Swapping residues in a nanobody against a Polynucleobacter protein

The target was a carboxypeptidase regulatory-like domain-containing protein from Polynucleobacter, possibly a single domain of it: MKRYIVGLYLALMPLLSMAQLPPLQVSNEIRFIEGGVGLSESNAIEMEAKHWPVLLEFSQTNANKSEWVSNIVLLLKDANGVQLLSRQVDGPLILLDLKPGKYSSEATFGNQKLVNSFYVKNGEHKKININWK

The starting nanobody and first template, numbered sequentially along its chain: DVQLQESGGGSVQAGGSLTLSCTASGLVYRINYMGWYRQAPGKERELIATITRSGSTSYKDSVQGRFIITRDNTGDNTKSTVTLQMNRLKPEDTAVYYCNTWSFYPRKDTWGQGTRVTVSS

Backbone model:
């Protein structure tokens, strides 16, 4: 039973992991992919995050449980305050092609704004969770 | 660096099919994405299809379901070849098609010379 079920799932899982990513988009020379609505799309983005400079993940904690949230208004700026990205993110995940340097994000969920700073090192693959409590 | 060699293209009647090919050579281990842009007369260059190092794909809505990007994952580690199968071609698909690669570290784009595709009604 267990060996048969595991064999079947392994044959199907590689086909699902080769599913489409959301479209690659460009804003102010920043390439990005946003999404994560549904299991197939979120798995594809999380696998790609291993190669991308930055993954931003948006979540909310209620009663010590965190869950992904969407409809986040994101404003991303470089170290000089130049606006790189300003949009409502389509899903709880966004991959960002950022060059090495310091960045700030302003993420708004409902009426709650969070401001974060982070640094990208050359060759780094950084996951940043922005969490509303 | 990375060098690109494109092939394919030409003229076809509406409803027909064409296959484009792009071979990257040189420092191909640095490539994160390969894909195609196209530029029709009087329009801006647009990204239409991509394939990642892991084989994941994405498409612009206007070509979704008609164009298929694939990569040859066999053979020589010094080359990477992608193929764009273009089916059910429309006059609106008439453009110069550019192969493109890009990397994150270092951030770099490489472009092919362009391949003309003409679709007659």
């Amino acid at each position: 039973m267990k060996r048969y079920i595991v064999g079947l799932y392994l044959a199907l899982m590689p086909l699902l992991s080769m599913a489409q990513l959301p479209p690659l988009q460009v804003s102010n020379e920043i390439r990005f992919i946003e999404g994560g609505v549904g299991l197939s799309e979120s798995n594809a983005i999380e696998m790609e995050a291993k190669h991308w400079p930055v993954l931003l993940e948006f979540s909310q904690t209620n009663a010590n449980k965190s869950e992904w949230v969407s409809n986040i208004v994101l404003l991303l700026k470089d170290a000089n305050g130049v606006q790189l990205l300003s949009r409502q993110v389509d899903g709880p995940l966004i991959l960002l092609d950022l060059k090495p340097g310091k960045y700030s994000s302003e993420a708004t969920f409902g009426n709650q704004k969070l401001v974060n700073s982070f640094y990208v090192k050359n060759g780094e693959h950084k996951k940043i969770n922005i969490n509303w409590k | 660096d990375v060098q690109l060699q494109e092939s394919g293209g030409g003229s076809v009647q509406a409803g027909g099919s064409l296959t484009l090919s792009c071979t990257a050579s040189g420092l191909v281990y640095r490539i994160n994405y390969m894909g195609w842009y196209r530029q029709a007369p009087g329009k801006e260059r647009e990204l239409i299809a991509t394939i990642t190092r892991s084989g994941s794909t994405s498409y612009k809505d206007s070509v979704q379901g008609r164009f298929i990007i694939t990569r040859d994952n066999t053979g020589d580690n010094t080359k990477s070849t992608v193929t764009l199968q273009m089916n059910r071609l429309k006059p609106e698909d008439t453009a110069v098609y550019y192969c493109n690669t890009w990397s994150f570290y270092p951030r770099k784009d490489t472009w092919g010379q362009g391949t003309r595709v003409t679709v007659s009604s």

All structures and binding outcomes here were computed, not measured.

1. Y33A with F104Y made predicted binding much weaker. In CDR1, Y33 had touched target L24 and hydrogen-bonded to W52, both beyond an alanine's reach. In CDR3, F104 had rested against target H51, W52, P53 and D97, where tyrosine would need room for a hydroxyl. The mutant could not be placed reliably, and either swap may have been responsible.

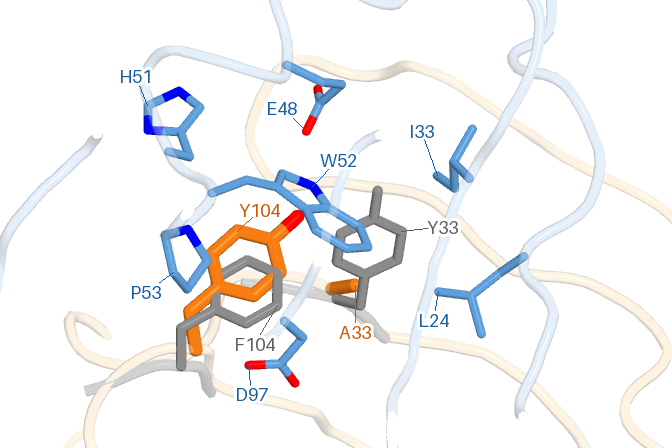
Y33A and F104Y overlaid on the template's pose near target L24, W52 and P53, with old side chains gray, new ones orange and target residues blue. Here and below, any dashes link polar atoms that lie close in one sampled model; the text counts only contacts that most of the models share.

2. With T57V and Y105Q, predicted binding was far weaker. T57 in CDR2 had bonded to target L21 through its backbone, which valine could also do. Y105 in CDR3 had lain against target P53, N122, G123 and H125 and hydrogen-bonded to the E124 backbone. Losing that broad ring seemed the likelier cause, though no dependable complex emerged to confirm it.

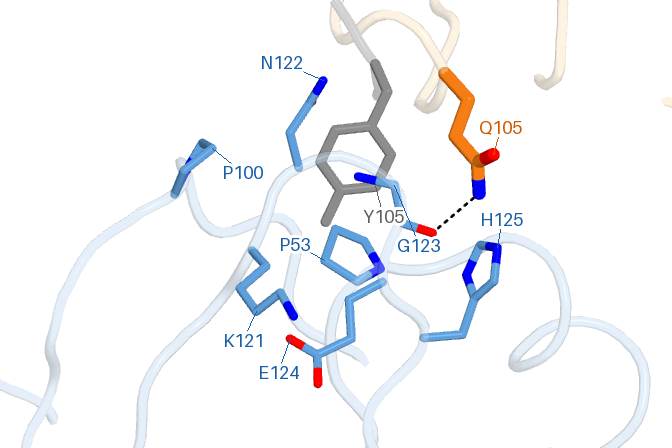
Y105Q beside target P53 and N122 to H125.

3. S54T and Y105R gave much weaker predicted binding and an uncertain placement. S54 in CDR2 had only grazed target M18 and E48. Arginine is long, but it would replace the ring at 105 with a flexible, charged chain, plausibly a poor match for the target's proline and loop backbone.

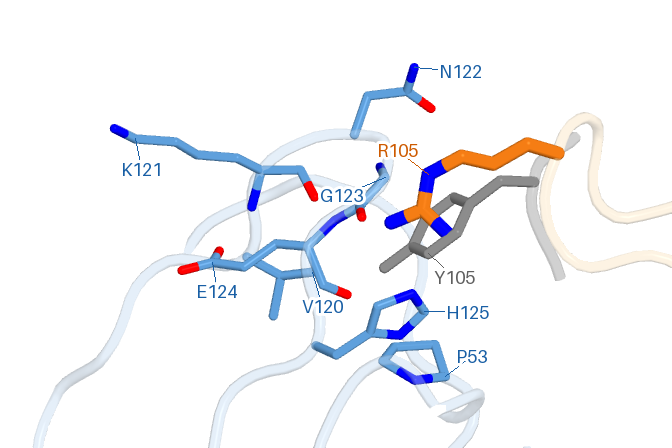
Y105R overlaid on the template's pose near target P53 and N122 to H125.

4. T57V with S58V strengthened predicted binding, and this mutant became the template. V57 kept the backbone bond to target L21, added another to A19 and touched M18 and Q20. V58 settled against target L21 and P23, which serine had merely brushed. Valine favors an extended backbone and offers nonpolar surface, so both may have suited pairing with this stretch. Elsewhere, S54 gained a hydrogen bond to target H51 and W102 reached target W52, while Y33 left target L24. The result also pointed to Y105Q as the problem in mutant 2.

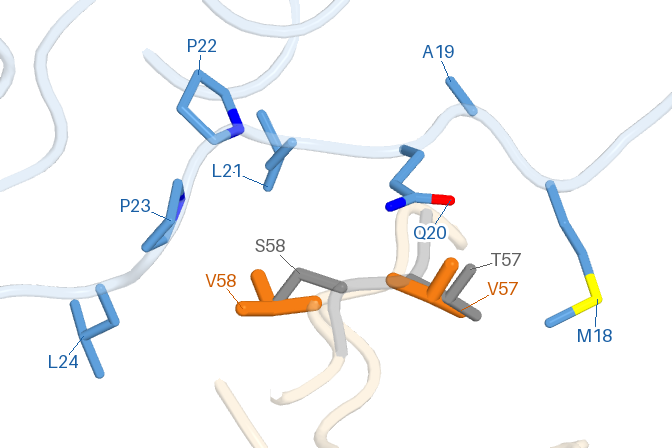
T57V and S58V along target M18 to L24, with the old binder overlaid on the new pose.

5. Predicted binding became far weaker with R53S and F104Y, and no trustworthy arrangement was found. Serine was probably too short to preserve the contact between CDR2's R53 and target H51. Tyrosine again added a polar group to the ring beside target W52 and P53.

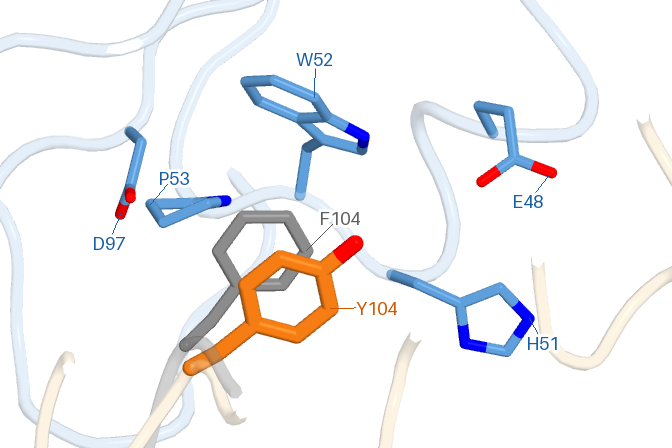
F104Y overlaid on the template's pose near target H51, W52, P53 and D97.

6. The Y33V and F104Y mutant was predicted to bind much more weakly, with its position unresolved. Valine could supply neither the aromatic ring nor the hydroxyl that Y33 had presented to target W52. F104Y had recurred in large losses, but always with a companion, so its own cost stayed unknown.

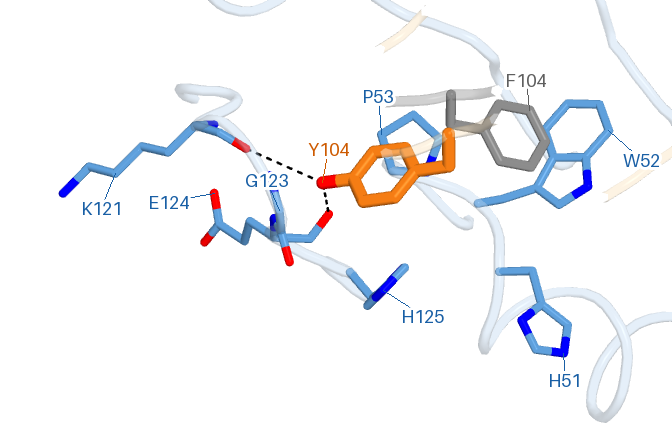
F104Y near target H51, W52 and P53.

7. T52L plus S56N, both in CDR2, greatly weakened predicted binding. Leucine touched target L21 and E48 but could not keep threonine's hydrogen bond to E48. N56 stayed against target L21 and bonded to the A44 backbone, but lost A19. Y33 shifted from target W52 to L24 and R31, and S54 lost its bond to target H51. The bulkier pair apparently disturbed the fit more than the new contacts could repay.

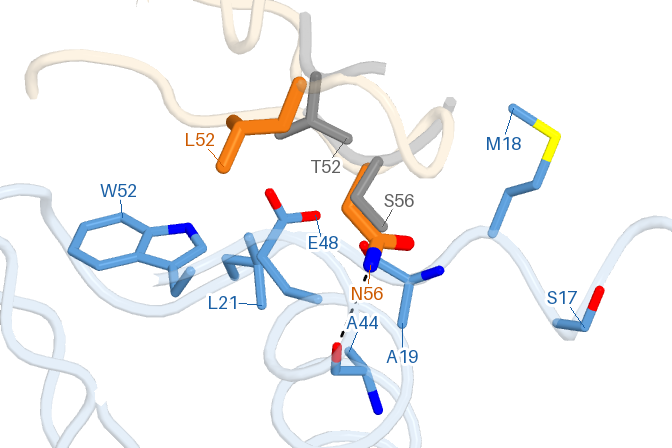
T52L and S56N among target A19, L21, A44 and E48.

8. Y33W and S54Y left predicted binding far weaker, without a credible complex. Y33 had hydrogen-bonded to target W52, and S54 to target E48 and H51. Both replacements could still donate hydrogen bonds, but their larger rings would move the donor atoms and may have crowded the site.

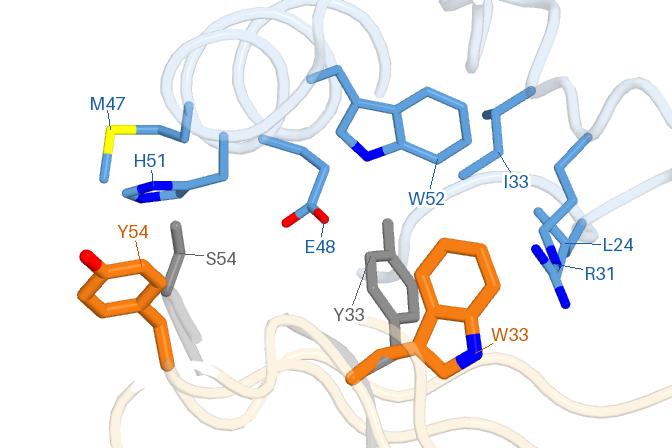
Y33W and S54Y near target E48, H51 and W52.

9. Combining Y33A with T52S also made predicted binding much weaker. Serine retained the hydroxyl that T52 had offered target E48, whereas alanine removed the whole ring from beside target W52. Y33A was therefore the stronger suspect, although the mutant's placement was too uncertain to show why.

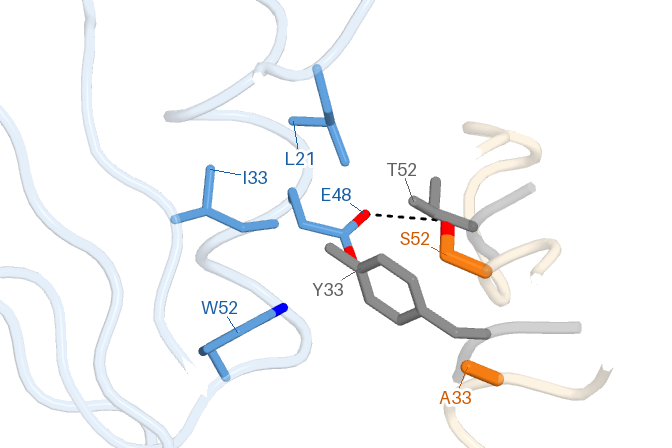
Y33A and T52S near target L21, E48 and W52.

10. Far weaker predicted binding followed S54T and R107S, again with no reliable fit. R107 in CDR3 had formed a salt bridge with target D97, bonded to the E29 backbone and lain against K99 despite their like charges. Serine lacked both its reach and its charge. Threonine's extra methyl may also have hindered the bonds from 54 to target E48 and H51.

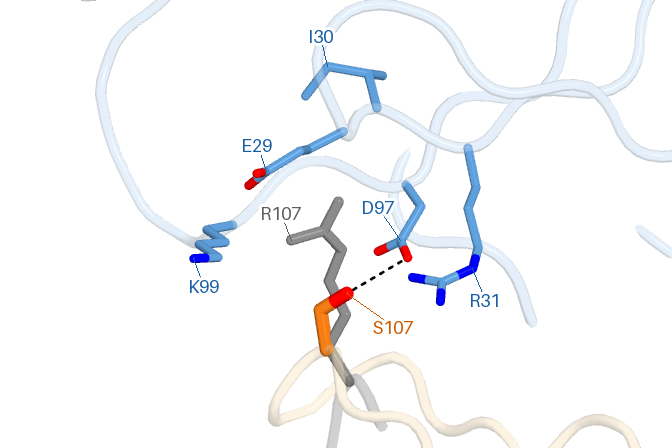
R107S near target E29, D97 and K99.

11. R30S with S56A produced stronger predicted binding and became the template. Position 30 in CDR1 had no lasting target contact before or after. A56 touched target A19 and L21 as serine had, and its methyl plausibly suited these nonpolar neighbors. Y33 gained a hydrogen bond to target E48, while S54 lost its bond to target H51 and R107 its bond to target E29. These contacts did not clearly explain the gain.

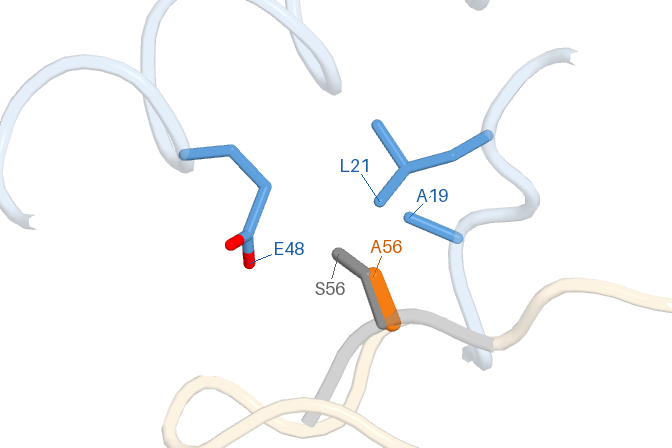
S56A beside target A19, L21 and E48.

12. A56M and F104V weakened predicted binding sharply, leaving the complex ill-defined. Methionine may have been too long for the space beside target A19 and L21. Valine kept 104 nonpolar, but was probably too small to span target H51, W52, P53 and D97 as phenylalanine had.

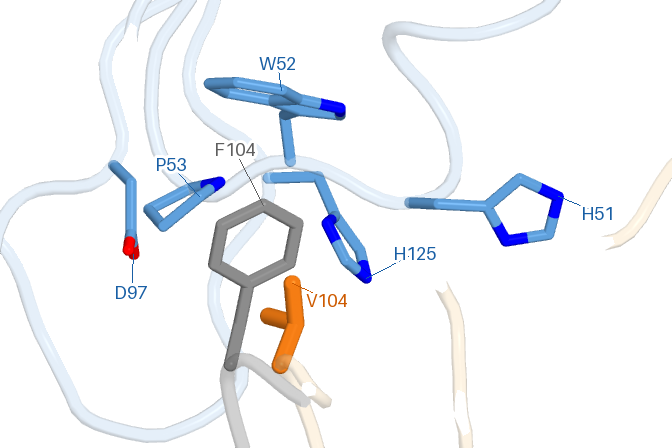
F104V near target H51, W52, P53 and D97.

13. S54D alone made predicted binding much weaker. Serine had hydrogen-bonded to target E48, whereas aspartate only skimmed target H51. T52 also lost its hold on target E48, and A56 left target A19. The likely reason was that a carboxylate had replaced a donor next to another carboxylate, and the repulsion loosened neighboring CDR2 contacts.

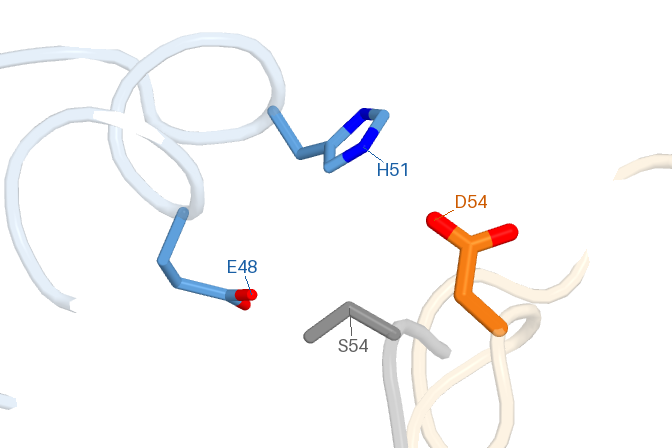
S54D beside target E48 and H51.

14. With Y105G and R107Q, predicted binding was far weaker and the placement doubtful. Glycine left no side chain to cover target P53 and N122 to H125. Glutamine could hydrogen-bond but, being neutral, could not replace the salt bridge to target D97. Either loss might have sufficed.

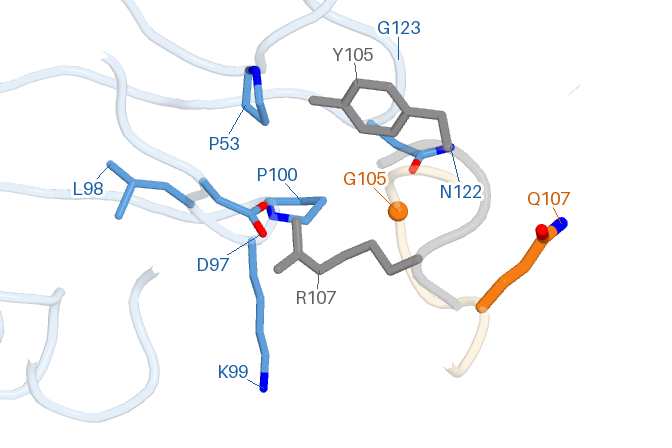
Y105G and R107Q overlaid on the template's pose near target P53, D97, K99 and N122.

15. T52S alone gave stronger predicted binding and was kept. Serine preserved the hydrogen bond to target E48 while shedding threonine's methyl and its close contact there. Y33 now reached target L21, A56 touched target E48, and R107 regained the target's E29 backbone. The smaller side chain may have let the surfaces settle together. This reinforced the suspicion of Y33A in mutant 9, although the template had since changed.

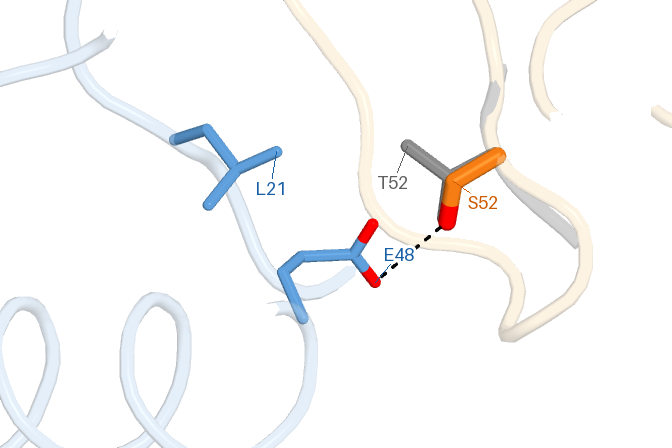
T52S beside target L21 and E48.

The best design carried R30S, T52S, S56A, T57V and S58V, with a confidently modelled interface and far stronger predicted binding than the start: DVQLQESGGGSVQAGGSLTLSCTASGLVYSINYMGWYRQAPGKERELIATISRSGAVVYKDSVQGRFIITRDNTGDNTKSTVTLQMNRLKPEDTAVYYCNTWSFYPRKDTWGQGTRVTVSS

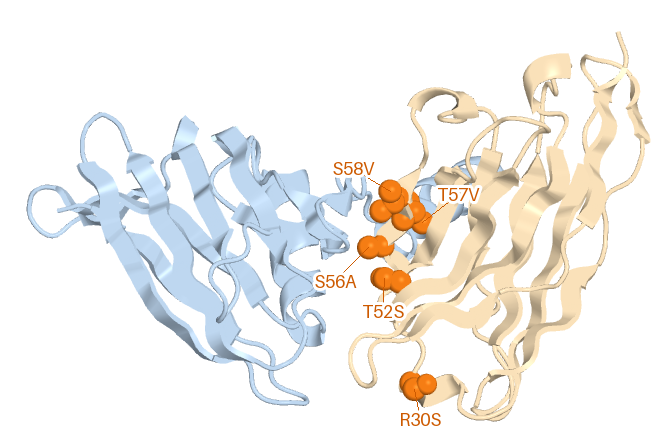
The whole final complex, with the target pale blue, the binder pale orange and side chains that differ from the start as orange spheres.

For this target, the predictions favored a compact CDR2: serines at 52 and 54 to hydrogen-bond with target E48, alanine at 56, and valines at 57 and 58 along target M18 to P23. They also favored retaining Y33 against target E48 and W52, F104 against target H51 to P53, Y105 along target N122 to H125, and the positively charged R107 at target D97. Every mutant altering any of those four had much weaker predicted binding, though none carried just one swap. Binder L47, Q64, W102 and D109 added support, with D109 forming a salt bridge to target R31, but were never varied. The clearest thing to avoid was negative charge at 54. On less direct evidence, the predictions also disfavored extra bulk at 52, 54 and 56, and removing or reshaping the rings at 33, 104 and 105.